Editing an antibody against a DUF192 domain-containing protein

The target is a DUF192 domain-containing protein from Proteiniclasticum: MTVVLKKENGEVLLENLKEAQGFMGRFKGLMGKTSLPDNEGLRITPCNSIHCFFMRMNIDVLFLDENLCVVHTIFDMKPWRISKVIRGAKSVVEAESGVFQGKVKVGDCLSIGT

The starting antibody Fv, numbered sequentially along each chain (H: heavy, L: light; target residues are unprefixed): VH: QVQLVQSGAEVKKPGSSVKVSCKASGGNPKDYLISWVRQAPGQGLEWMGWITFAAGQTNYAQKFQGRVIITADESSNTAYMELNSLKSEDTAVYYCAKGVPTGGHYLRASSGVVLAIWGQGTMVTVSS VL: DIVLTQTPLSLPVSLGDQASISCRSSQSLLHSNGGDNLHWYLQKPGQSPKLLIYKVSNRFSGVPDRFSGSGSGTDFTLKISRVEAEDLGVYFCSQQGVLVRYTFGAGTKLELK

Predicted structure:
């Protein structure tokens, strides 16, 4: 079942949003790749800080409050970097670098649905 | 196989500093995440902090913030832990340990990391 | 920070006994990044700690199947179905927290009666 991430204006940001706990099984099909399938993203909950240790791709990151409003962004985050602890963040959405940049800013409120 | 070999035992006076080395062999140094963990005689384990070789980034346990300095020398594949203003209660075995990802980590942020590879330990004795 | 409380602190056994060691977390681990990051280590006399179980129930490479881990939330258990002499030593539970910060329980010494 496809889970979709949208802005309040109806703009679709990701057509295939996954939860972090289910990601392990998908990794085998992605062996050797440096990118996710188009329109795929990953939600990490609860989360107010991240690390990119051992990663092989750059990511765009949204830090969301409990109402799914963006409280912080990191674009083109490289492997082996860490974020600060983001006050007010309850979850994180990551996607391949370039997916959110220019489309999402702090203050935007998002929705997650089927 | 990554292997971690630490410097030898040291005896120090209170108020001095100690710098323990941890030389890694095998693997790619850019993949090294090295933690330092200590164990006082007859006591449990205490995580002190980590360093990444790729970014030179450090993170310290609150108890040691301001007294510990963790560094890395990529050219020699060696991490160092320096503990300043030594007290008798700093007498302990100091271990370095390498983090190993628990899987799914190439394309996912914040994957789990376990301390799977340990050095042999370095006894530091602080006595007056 | 999260506090891990192990019980018992000392566990005398005879060889062949079943052993059970408890680790209790001061906060639930259910909603941490990537699941429950509760791990178990064994430190044999005179040796460095060795990883035994990771993420609650996964045996590390080379760990015999007589070791099993279970639990969720705040309560976790390590079991040894039949204690062997090579299993003697101190068992530590550990929690990996935000930004790969670790805490350890105080340890449980598994020793012969």
């Amino acid at each position: 079942m496809t889970v979709v991430l949208k802005k309040e204006n109806g703009e679709v940001l990701l057509e295939n949003l996954k939860e972090a706990q289910g990601f392990m099984g998908r990794f085998k099909g992605l062996m050797g790749k440096t990118s996710l399938p188009d329109n795929e993203g990953l939600r990490i909950t609860p989360c107010n800080s991240i690390h990119c240790f051992f990663m092989r791709m750059n990511i765009d990151v949204l830090f969301l409050d409990e109402n799914l409003c963006v409280v912080h962004t990191i674009f083109d985050m490289k492997p082996w970097r860490i974020s600060k602890v983001i006050r007010g963040a309850k979850s994180v959405v990551e996607a391949e670098s370039g997916v959110f940049q220019g489309k999402v800013k702090v203050g935007d409120c998002l929705s997650i649905g089927t | 196989q990554v292997q971690l070999v630490q410097s030898g035992a040291e005896v120090k006076k209170p108020g001095s500093s100690v710098k323990v080395s941890c030389k890694a062999s095998g693997g790619n140094p850019k993949d090294y995440l090295i933690s330092w963990v200590r164990q006082a005689p007859g006591q449990g384990l205490e995580w002190m902090g980590w360093i990444t070789f790729a970014a030179g980034q450090t993170n310290y346990a609150q108890k040691f913030q301001g007294r510990v300095i963790i560094t890395a020398d990529e050219s020699s594949n060696t991490a160092y832990m320096e503990l300043n203003s030594l007290k008798s209660e700093d007498t302990a075995v100091y271990y370095c340990a390498k983090g190993v990802p628990t899987g799914g980590h190439y394309l996912r942020a914040s994957s789990g990391v376990v301390l799977a590879i340990w050095g042999q330990g370095t006894m530091v004795t602080v006595s007056s | 920070d999260i506090v891990l409380t192990q019980t018992p602190l000392s566990l005398p056994v005879s060889l062949g006994d079943q052993a059970s060691i408890s680790c209790r977390s001061s906060q639930s681990l259910l909603h941490s990044n990537g699941g429950d990051n509760l791990h178990w280590y064994l430190q044999k006399p005179g040796q460095s700690p060795k990883l035994l179980i990771y993420k609650v129930s996964n045996r590390f490479s080379g760990v015999p199947d007589r070791f099993s881990g279970s639990g969720s939330g705040t309560d976790f258990t390590l079991k040894i179905s039949r204690v062997e002499a090579e299993d003697l030593g101190v068992y530590f539970c550990s929690q990996q927290g935000v930004l790969v910060r670790y805490t350890f329980g105080a340890g449980t010494k598994l020793e012969l009666k």

All structures and binding outcomes here are computer predictions, not measurements.

Q: What happens on changing H:serine 110 to glycine and H:serine 111 to alanine?

A: Predicted binding is weaker. Both positions keep their backbone hydrogen bonds to the target's His51, but glycine lacks the hydroxyl through which H:Ser110 also bonds to the His51 backbone. That loss is a plausible cause, though neither edit is tested alone.

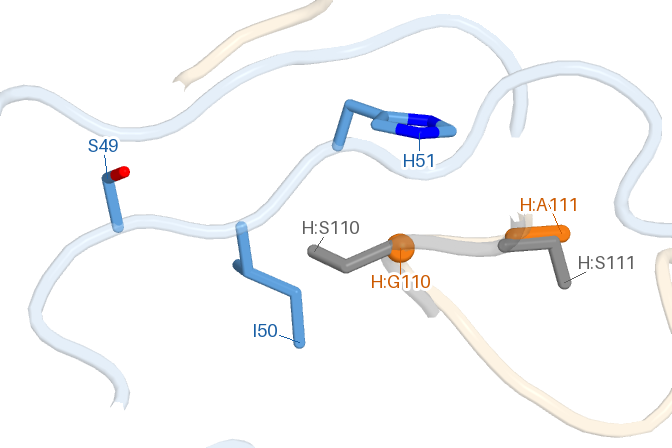
H:serine 110 to glycine and H:serine 111 to alanine near Ile50 and His51, with old side chains gray, new ones orange and target residues blue. Only one of the repeated predictions is pictured each time, with dashes for its possible hydrogen bonds; only those that persist from model to model count as bonds in the text.

Q: What about H:threonine 102 to isoleucine with H:serine 110 to threonine?

A: Computed binding goes down. Position H:102 has no lasting target contact either way. H:Thr110 preserves serine's hydrogen bonds and adds packing against Ile50 and His51, but the antibody shifts, parting H:Tyr106 from Arg56 and H:His105 from Phe54. The extra methyl group may be hard to accommodate.

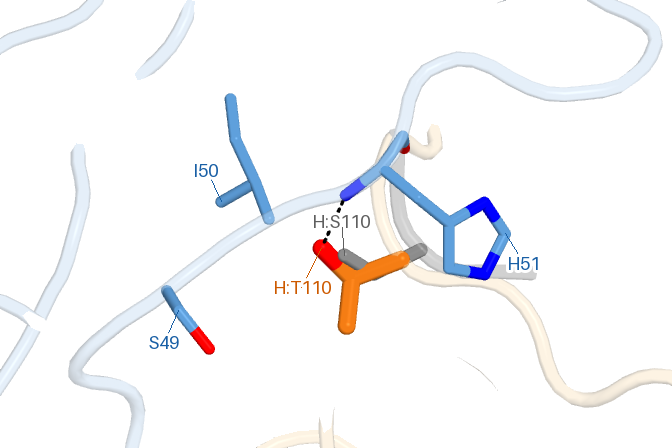
H:serine 110 to threonine beside Ser49, Ile50 and His51.

Q: How does the design respond to L:histidine 31 to glutamine and L:asparagine 33 to arginine?

A: The pair is expected to reduce affinity. Originally L:His31 rests on Pro46 and L:Asn33 on Ile44. Their more flexible replacements only graze the target, glutamine at Gln21 and arginine at Pro46, so packing seems to be lost with little in return.

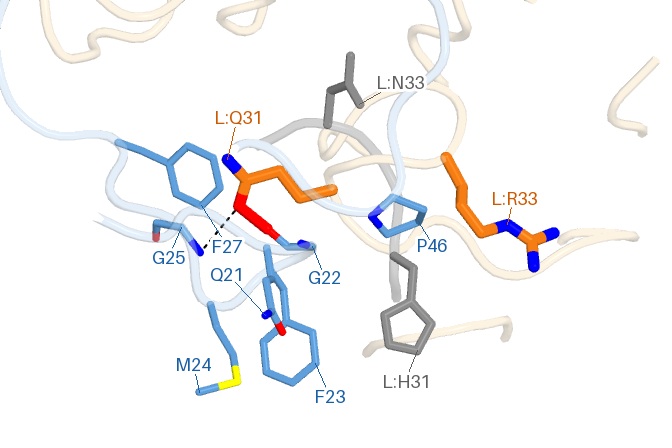
L:histidine 31 to glutamine and L:asparagine 33 to arginine near Gln21 and Pro46, with the old binder overlaid on the new pose.

Q: What comes of H:histidine 105 to phenylalanine and L:valine 100 to phenylalanine?

A: This is expected to be a weaker binder. L:Phe100 keeps valine's partners, His51 and Phe53, while H:Phe105 leaves Phe54 for Met24 and Phe27. The pose moves, and new contacts such as H:Tyr106 against Leu36 apparently fail to offset losses that include its backbone bond to Arg56.

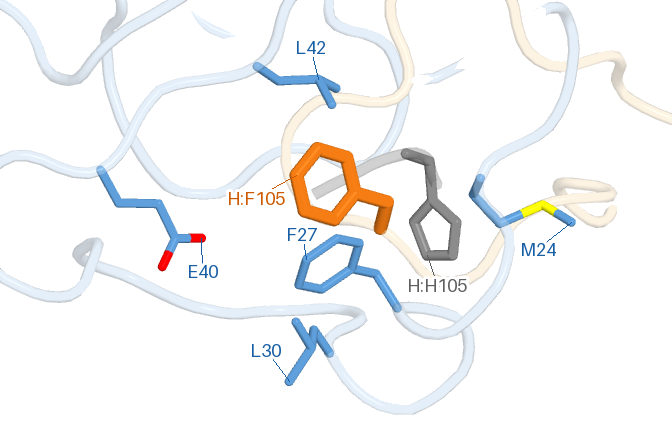
H:histidine 105 to phenylalanine near Met24 and Phe27, with the old binder overlaid on the new pose.

Q: And H:leucine 33 to arginine with H:glycine 99 to lysine?

A: Computed binding drops sharply. In the best design so far, H:Leu33 lies against Phe53 and Phe54, and H:Gly99 brushes Phe54. The variant cannot be placed reliably, so its contacts are unknown, but long, charged side chains probably suit this greasy patch poorly.

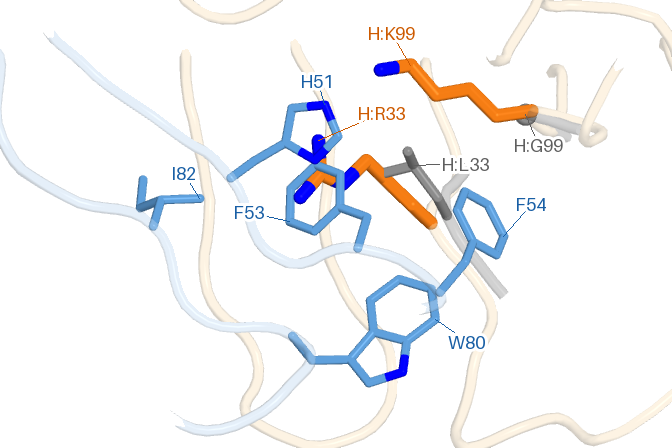
H:leucine 33 to arginine and H:glycine 99 to lysine, superimposed on the earlier pose near Phe53 and Phe54.

Q: What follows from H:lysine 30 to tryptophan and H:arginine 108 to tyrosine?

A: The edits are predicted to be harmful. H:Trp30 lies against Pro79 and Trp80, where lysine only skimmed Trp80. H:Tyr108 gives up arginine's packing with Phe23 and its bond to the Ala20 backbone, settling among Leu30, Leu36, Leu42 and Glu94 and bonding to Glu40. Elsewhere, H:His105 loses Phe54 and L:Leu99 loses Ile50. With gains alongside these losses, the contacts do not clearly explain the result.

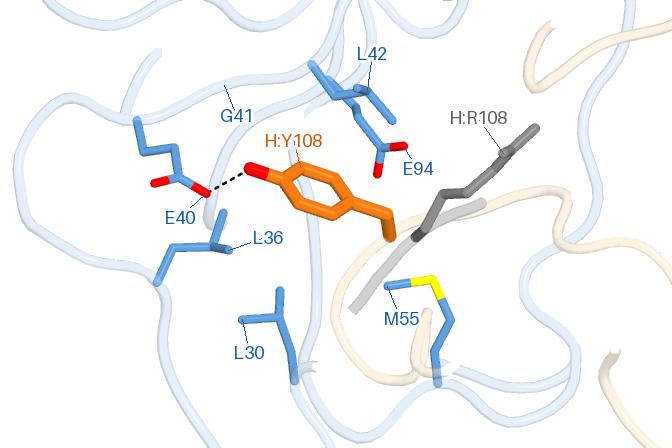
H:arginine 108 to tyrosine among Leu30, Leu36, Glu40, Leu42 and Glu94.

Q: How do L:valine 98 to isoleucine and L:leucine 99 to isoleucine fare?

A: Predicted binding is probably weaker. Position L:98 remains in only glancing contact. L:Leu99 reaches Ser49, Ile50 and Ile82, whereas isoleucine, which branches closer to the backbone, keeps only Ile82. H:Gln57 also loses Ile82. Side-chain shape may matter here as well as greasiness.

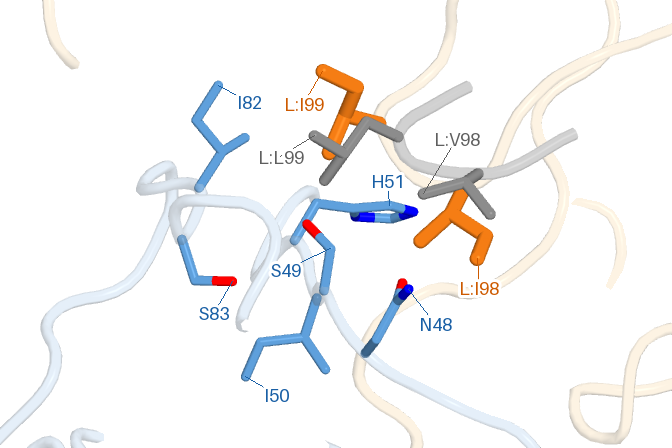
L:valine 98 to isoleucine and L:leucine 99 to isoleucine near Ser49, Ile50 and Ile82.

Q: What is the effect of H:proline 101 to isoleucine and L:asparagine 33 to threonine?

A: The variant is expected to be a much weaker binder. H:Pro101 originally sits against Phe54 and L:Asn33 against Ile44, and after the edits no dependable pose emerges. Proline's rigidity may help shape the long heavy-chain loop, but this trial cannot separate the edits.

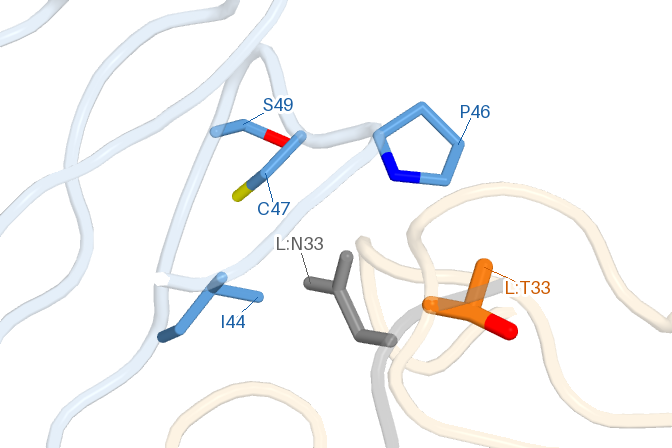
L:asparagine 33 to threonine, superimposed on the earlier pose near Ile44 and Pro46.

Q: What about H:alanine 109 to proline with H:serine 110 to glycine?

A: Predicted binding is far weaker. H:Ala109 touches Ile50 and bonds through its backbone to Glu94. Proline, which has no amide hydrogen to donate, lies against Met31, Phe54 and Met55 instead, while glycine removes the hydroxyl bond to His51. The pose changes and H:Tyr106 trades Arg56 for Glu40, suggesting that this stretch positions the whole loop.

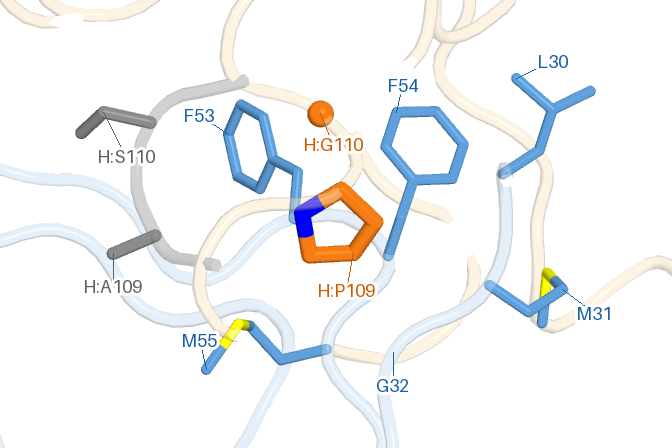
H:alanine 109 to proline and H:serine 110 to glycine near Met31, Phe54 and Met55, with the old binder overlaid on the new pose.

Q: What do H:aspartate 31 to glutamate and H:arginine 108 to glycine do?

A: They are expected to reduce affinity. The longer H:Glu31 forms a salt bridge with Arg56 and leans on Trp80. However, H:Gly108 has no side chain to reach Ala20, Phe23 or Leu42, and H:Tyr106 loses its packing and backbone bond with Arg56. The salt bridge seems insufficient compensation.

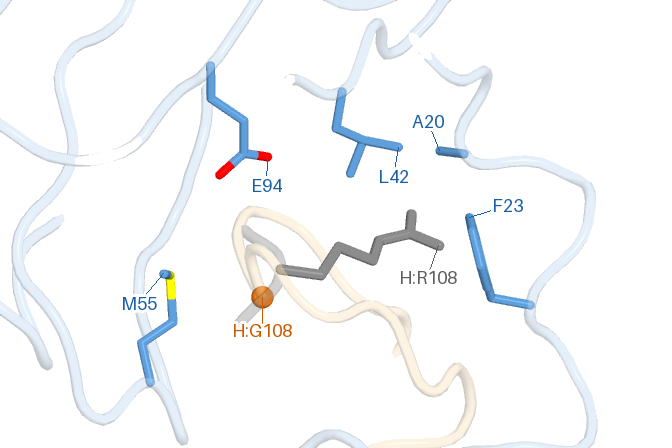
H:arginine 108 to glycine near Ala20, Phe23 and Leu42.

Q: And H:leucine 107 to isoleucine together with H:arginine 108 to proline?

A: Computed binding falls. H:Leu107 nestles among Leu30, Thr34, Leu36 and Met57, but isoleucine meets Phe54 instead, and H:Pro108 only skims Leu42, Met55 and Glu94. The backbone bond from H:Tyr106 to Arg56 goes too. Both new residues restrict the backbone, which may pull the loop from its largely hydrophobic seat.

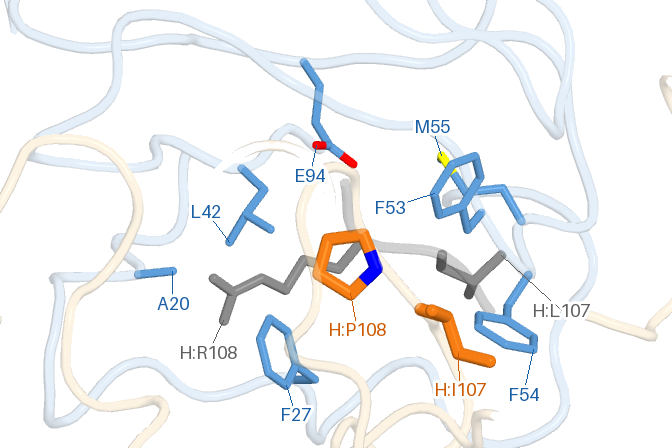
H:leucine 107 to isoleucine and H:arginine 108 to proline near Leu42, Phe54 and Met55.

Q: What happens with H:alanine 109 to phenylalanine and L:leucine 99 to tryptophan?

A: The combination is predicted to be harmful. H:Phe109 presses against Met55, Ile59 and Glu94 but lacks alanine's backbone bond to Glu94. L:Trp99 keeps Ile82, exchanging Ser49 and Ile50 for Val85 and a bond to the Ser83 backbone. The antibody shifts, perhaps to fit the larger rings, and H:Tyr106 loses its backbone bond to Arg56.

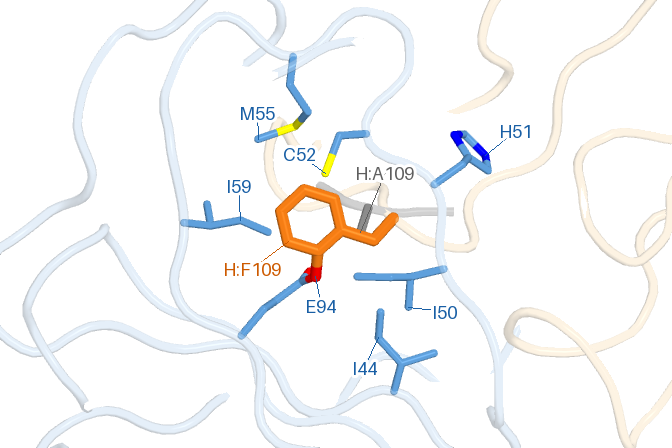
H:alanine 109 to phenylalanine among Ile50, Met55, Ile59 and Glu94.

Q: How about H:valine 113 to isoleucine and L:asparagine 33 to aspartate?

A: These are predicted to be harmless, with computed binding about unchanged, and they are not kept. H:Ile113 adds His51 and Phe53 to valine's contact with Phe54. L:Asp33 leaves Ile44 for light contact with Gln21 and Met24, and L:Leu99 loses Ile50. Gains and losses may cancel, or neither may matter much.

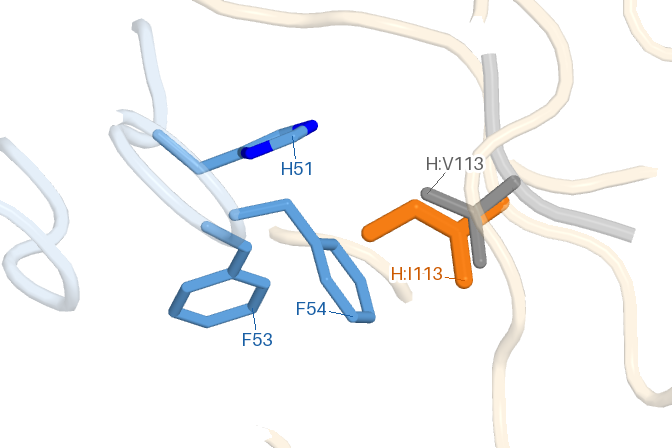
H:valine 113 to isoleucine beside His51, Phe53 and Phe54.

Q: What comes of H:arginine 108 to histidine and H:serine 111 to arginine?

A: Predicted binding is stronger, and this becomes the best design so far. H:His108 keeps Leu42 and exchanges Ala20 and Phe23 for Phe27. H:Arg111 retains the backbone bond to His51 and reaches out to bond with the Phe54 backbone. Nearby, H:His105 leaves Phe54 and meets Leu30, and H:Tyr106 gains hydrogen bonds to the backbone of Gly32 and Lys33. The loop may be better seated, though neither edit can be credited alone.

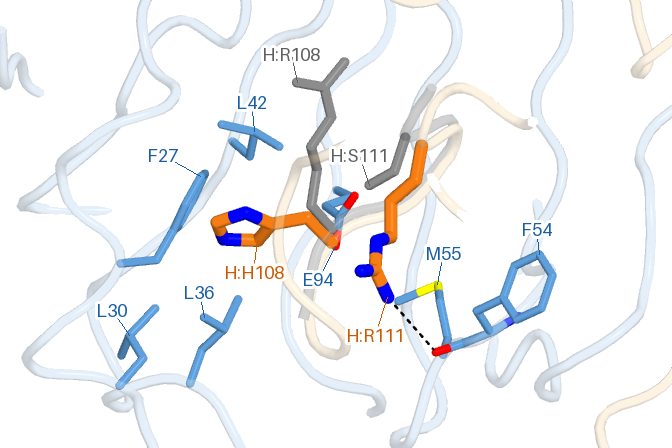
H:arginine 108 to histidine and H:serine 111 to arginine near Phe27, Leu42 and Phe54.

Q: On that design, what do H:histidine 108 to methionine and L:glycine 34 to phenylalanine do?

A: They are expected to enhance affinity, and both are carried forward. H:Met108 holds Phe27 and Leu42 and adds Ala20. L:Phe34 also meets Ala20, where glycine made no lasting contact, while H:Leu107 loses a contact with Lys33. Fuller coverage of this nonpolar patch plausibly explains the gain, through either edit or both.

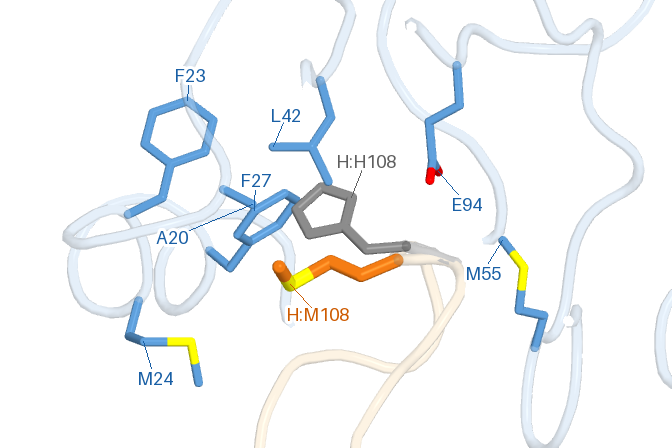
H:histidine 108 to methionine among Ala20, Phe27 and Leu42.

Q: What follows from H:glycine 99 to alanine and H:tyrosine 106 to methionine?

A: Computed binding goes down from the best design so far, so the edits are dropped. Position H:99 still just brushes Phe54. H:Met106 keeps the packing and backbone bond with Arg56 but loses tyrosine's hydrogen bonds to the backbone of Leu30, Gly32 and Lys33. H:Leu107 also slips off Leu30. The missing hydroxyl is a likely cause, despite some new packing elsewhere.

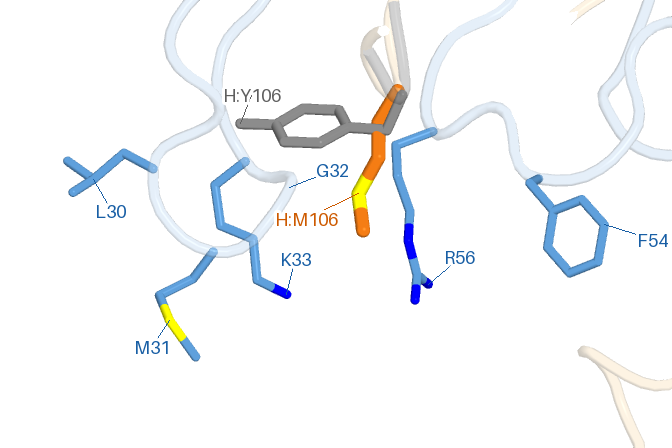
H:tyrosine 106 to methionine near Leu30, Gly32, Lys33 and Arg56.

The best design overall carries H:arginine 108 to methionine, H:serine 111 to arginine and L:glycine 34 to phenylalanine. Its predicted binding is far stronger than that of the starting antibody, and its interface is modelled with confidence.

Its sequence is: VH: QVQLVQSGAEVKKPGSSVKVSCKASGGNPKDYLISWVRQAPGQGLEWMGWITFAAGQTNYAQKFQGRVIITADESSNTAYMELNSLKSEDTAVYYCAKGVPTGGHYLMASRGVVLAIWGQGTMVTVSS VL: DIVLTQTPLSLPVSLGDQASISCRSSQSLLHSNFGDNLHWYLQKPGQSPKLLIYKVSNRFSGVPDRFSGSGSGTDFTLKISRVEAEDLGVYFCSQQGVLVRYTFGAGTKLELK

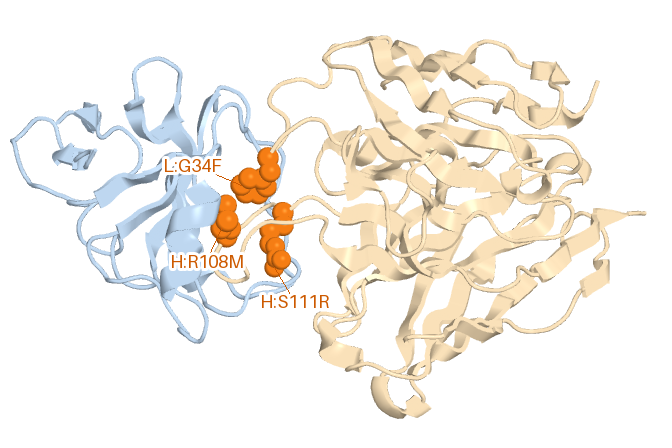
The final complex, with the target pale blue, the binder pale orange and side chains that differ from the start as orange spheres.

The predictions favor a binder anchored by the long heavy-chain loop. They prefer tyrosine at H:106, pairing with Arg56 while its hydroxyl reaches the backbone around Gly32, and leucine at H:107 among Leu30, Leu36 and Met57. Around Ala20, Phe27 and Leu42, the preferred combination is a flexible, nonpolar methionine at H:108 with phenylalanine at L:34. Small residues follow, with H:Ala109 bonding to Glu94 and H:Ser110 to His51. Position H:111 accepts arginine and keeps its backbone bond to His51, though the bond to Phe54 is not seen in the final model.

Around that loop, the favored design covers Phe53 and Phe54 with nonpolar side chains, including H:Leu33, H:Trp50, H:Pro101, H:Val113 and L:Val100, and sets L:Leu99 against Ile82. Since the edits come in pairs, the cautions are inferences: avoid charges facing those phenylalanines, replacing H:Pro101, putting glycine or proline into H:108 to H:110, and adding bulk at H:109 or H:110. Every variant seen to lose the backbone bond between H:Tyr106 and Arg56 has weaker predicted binding, whatever contacts it gains.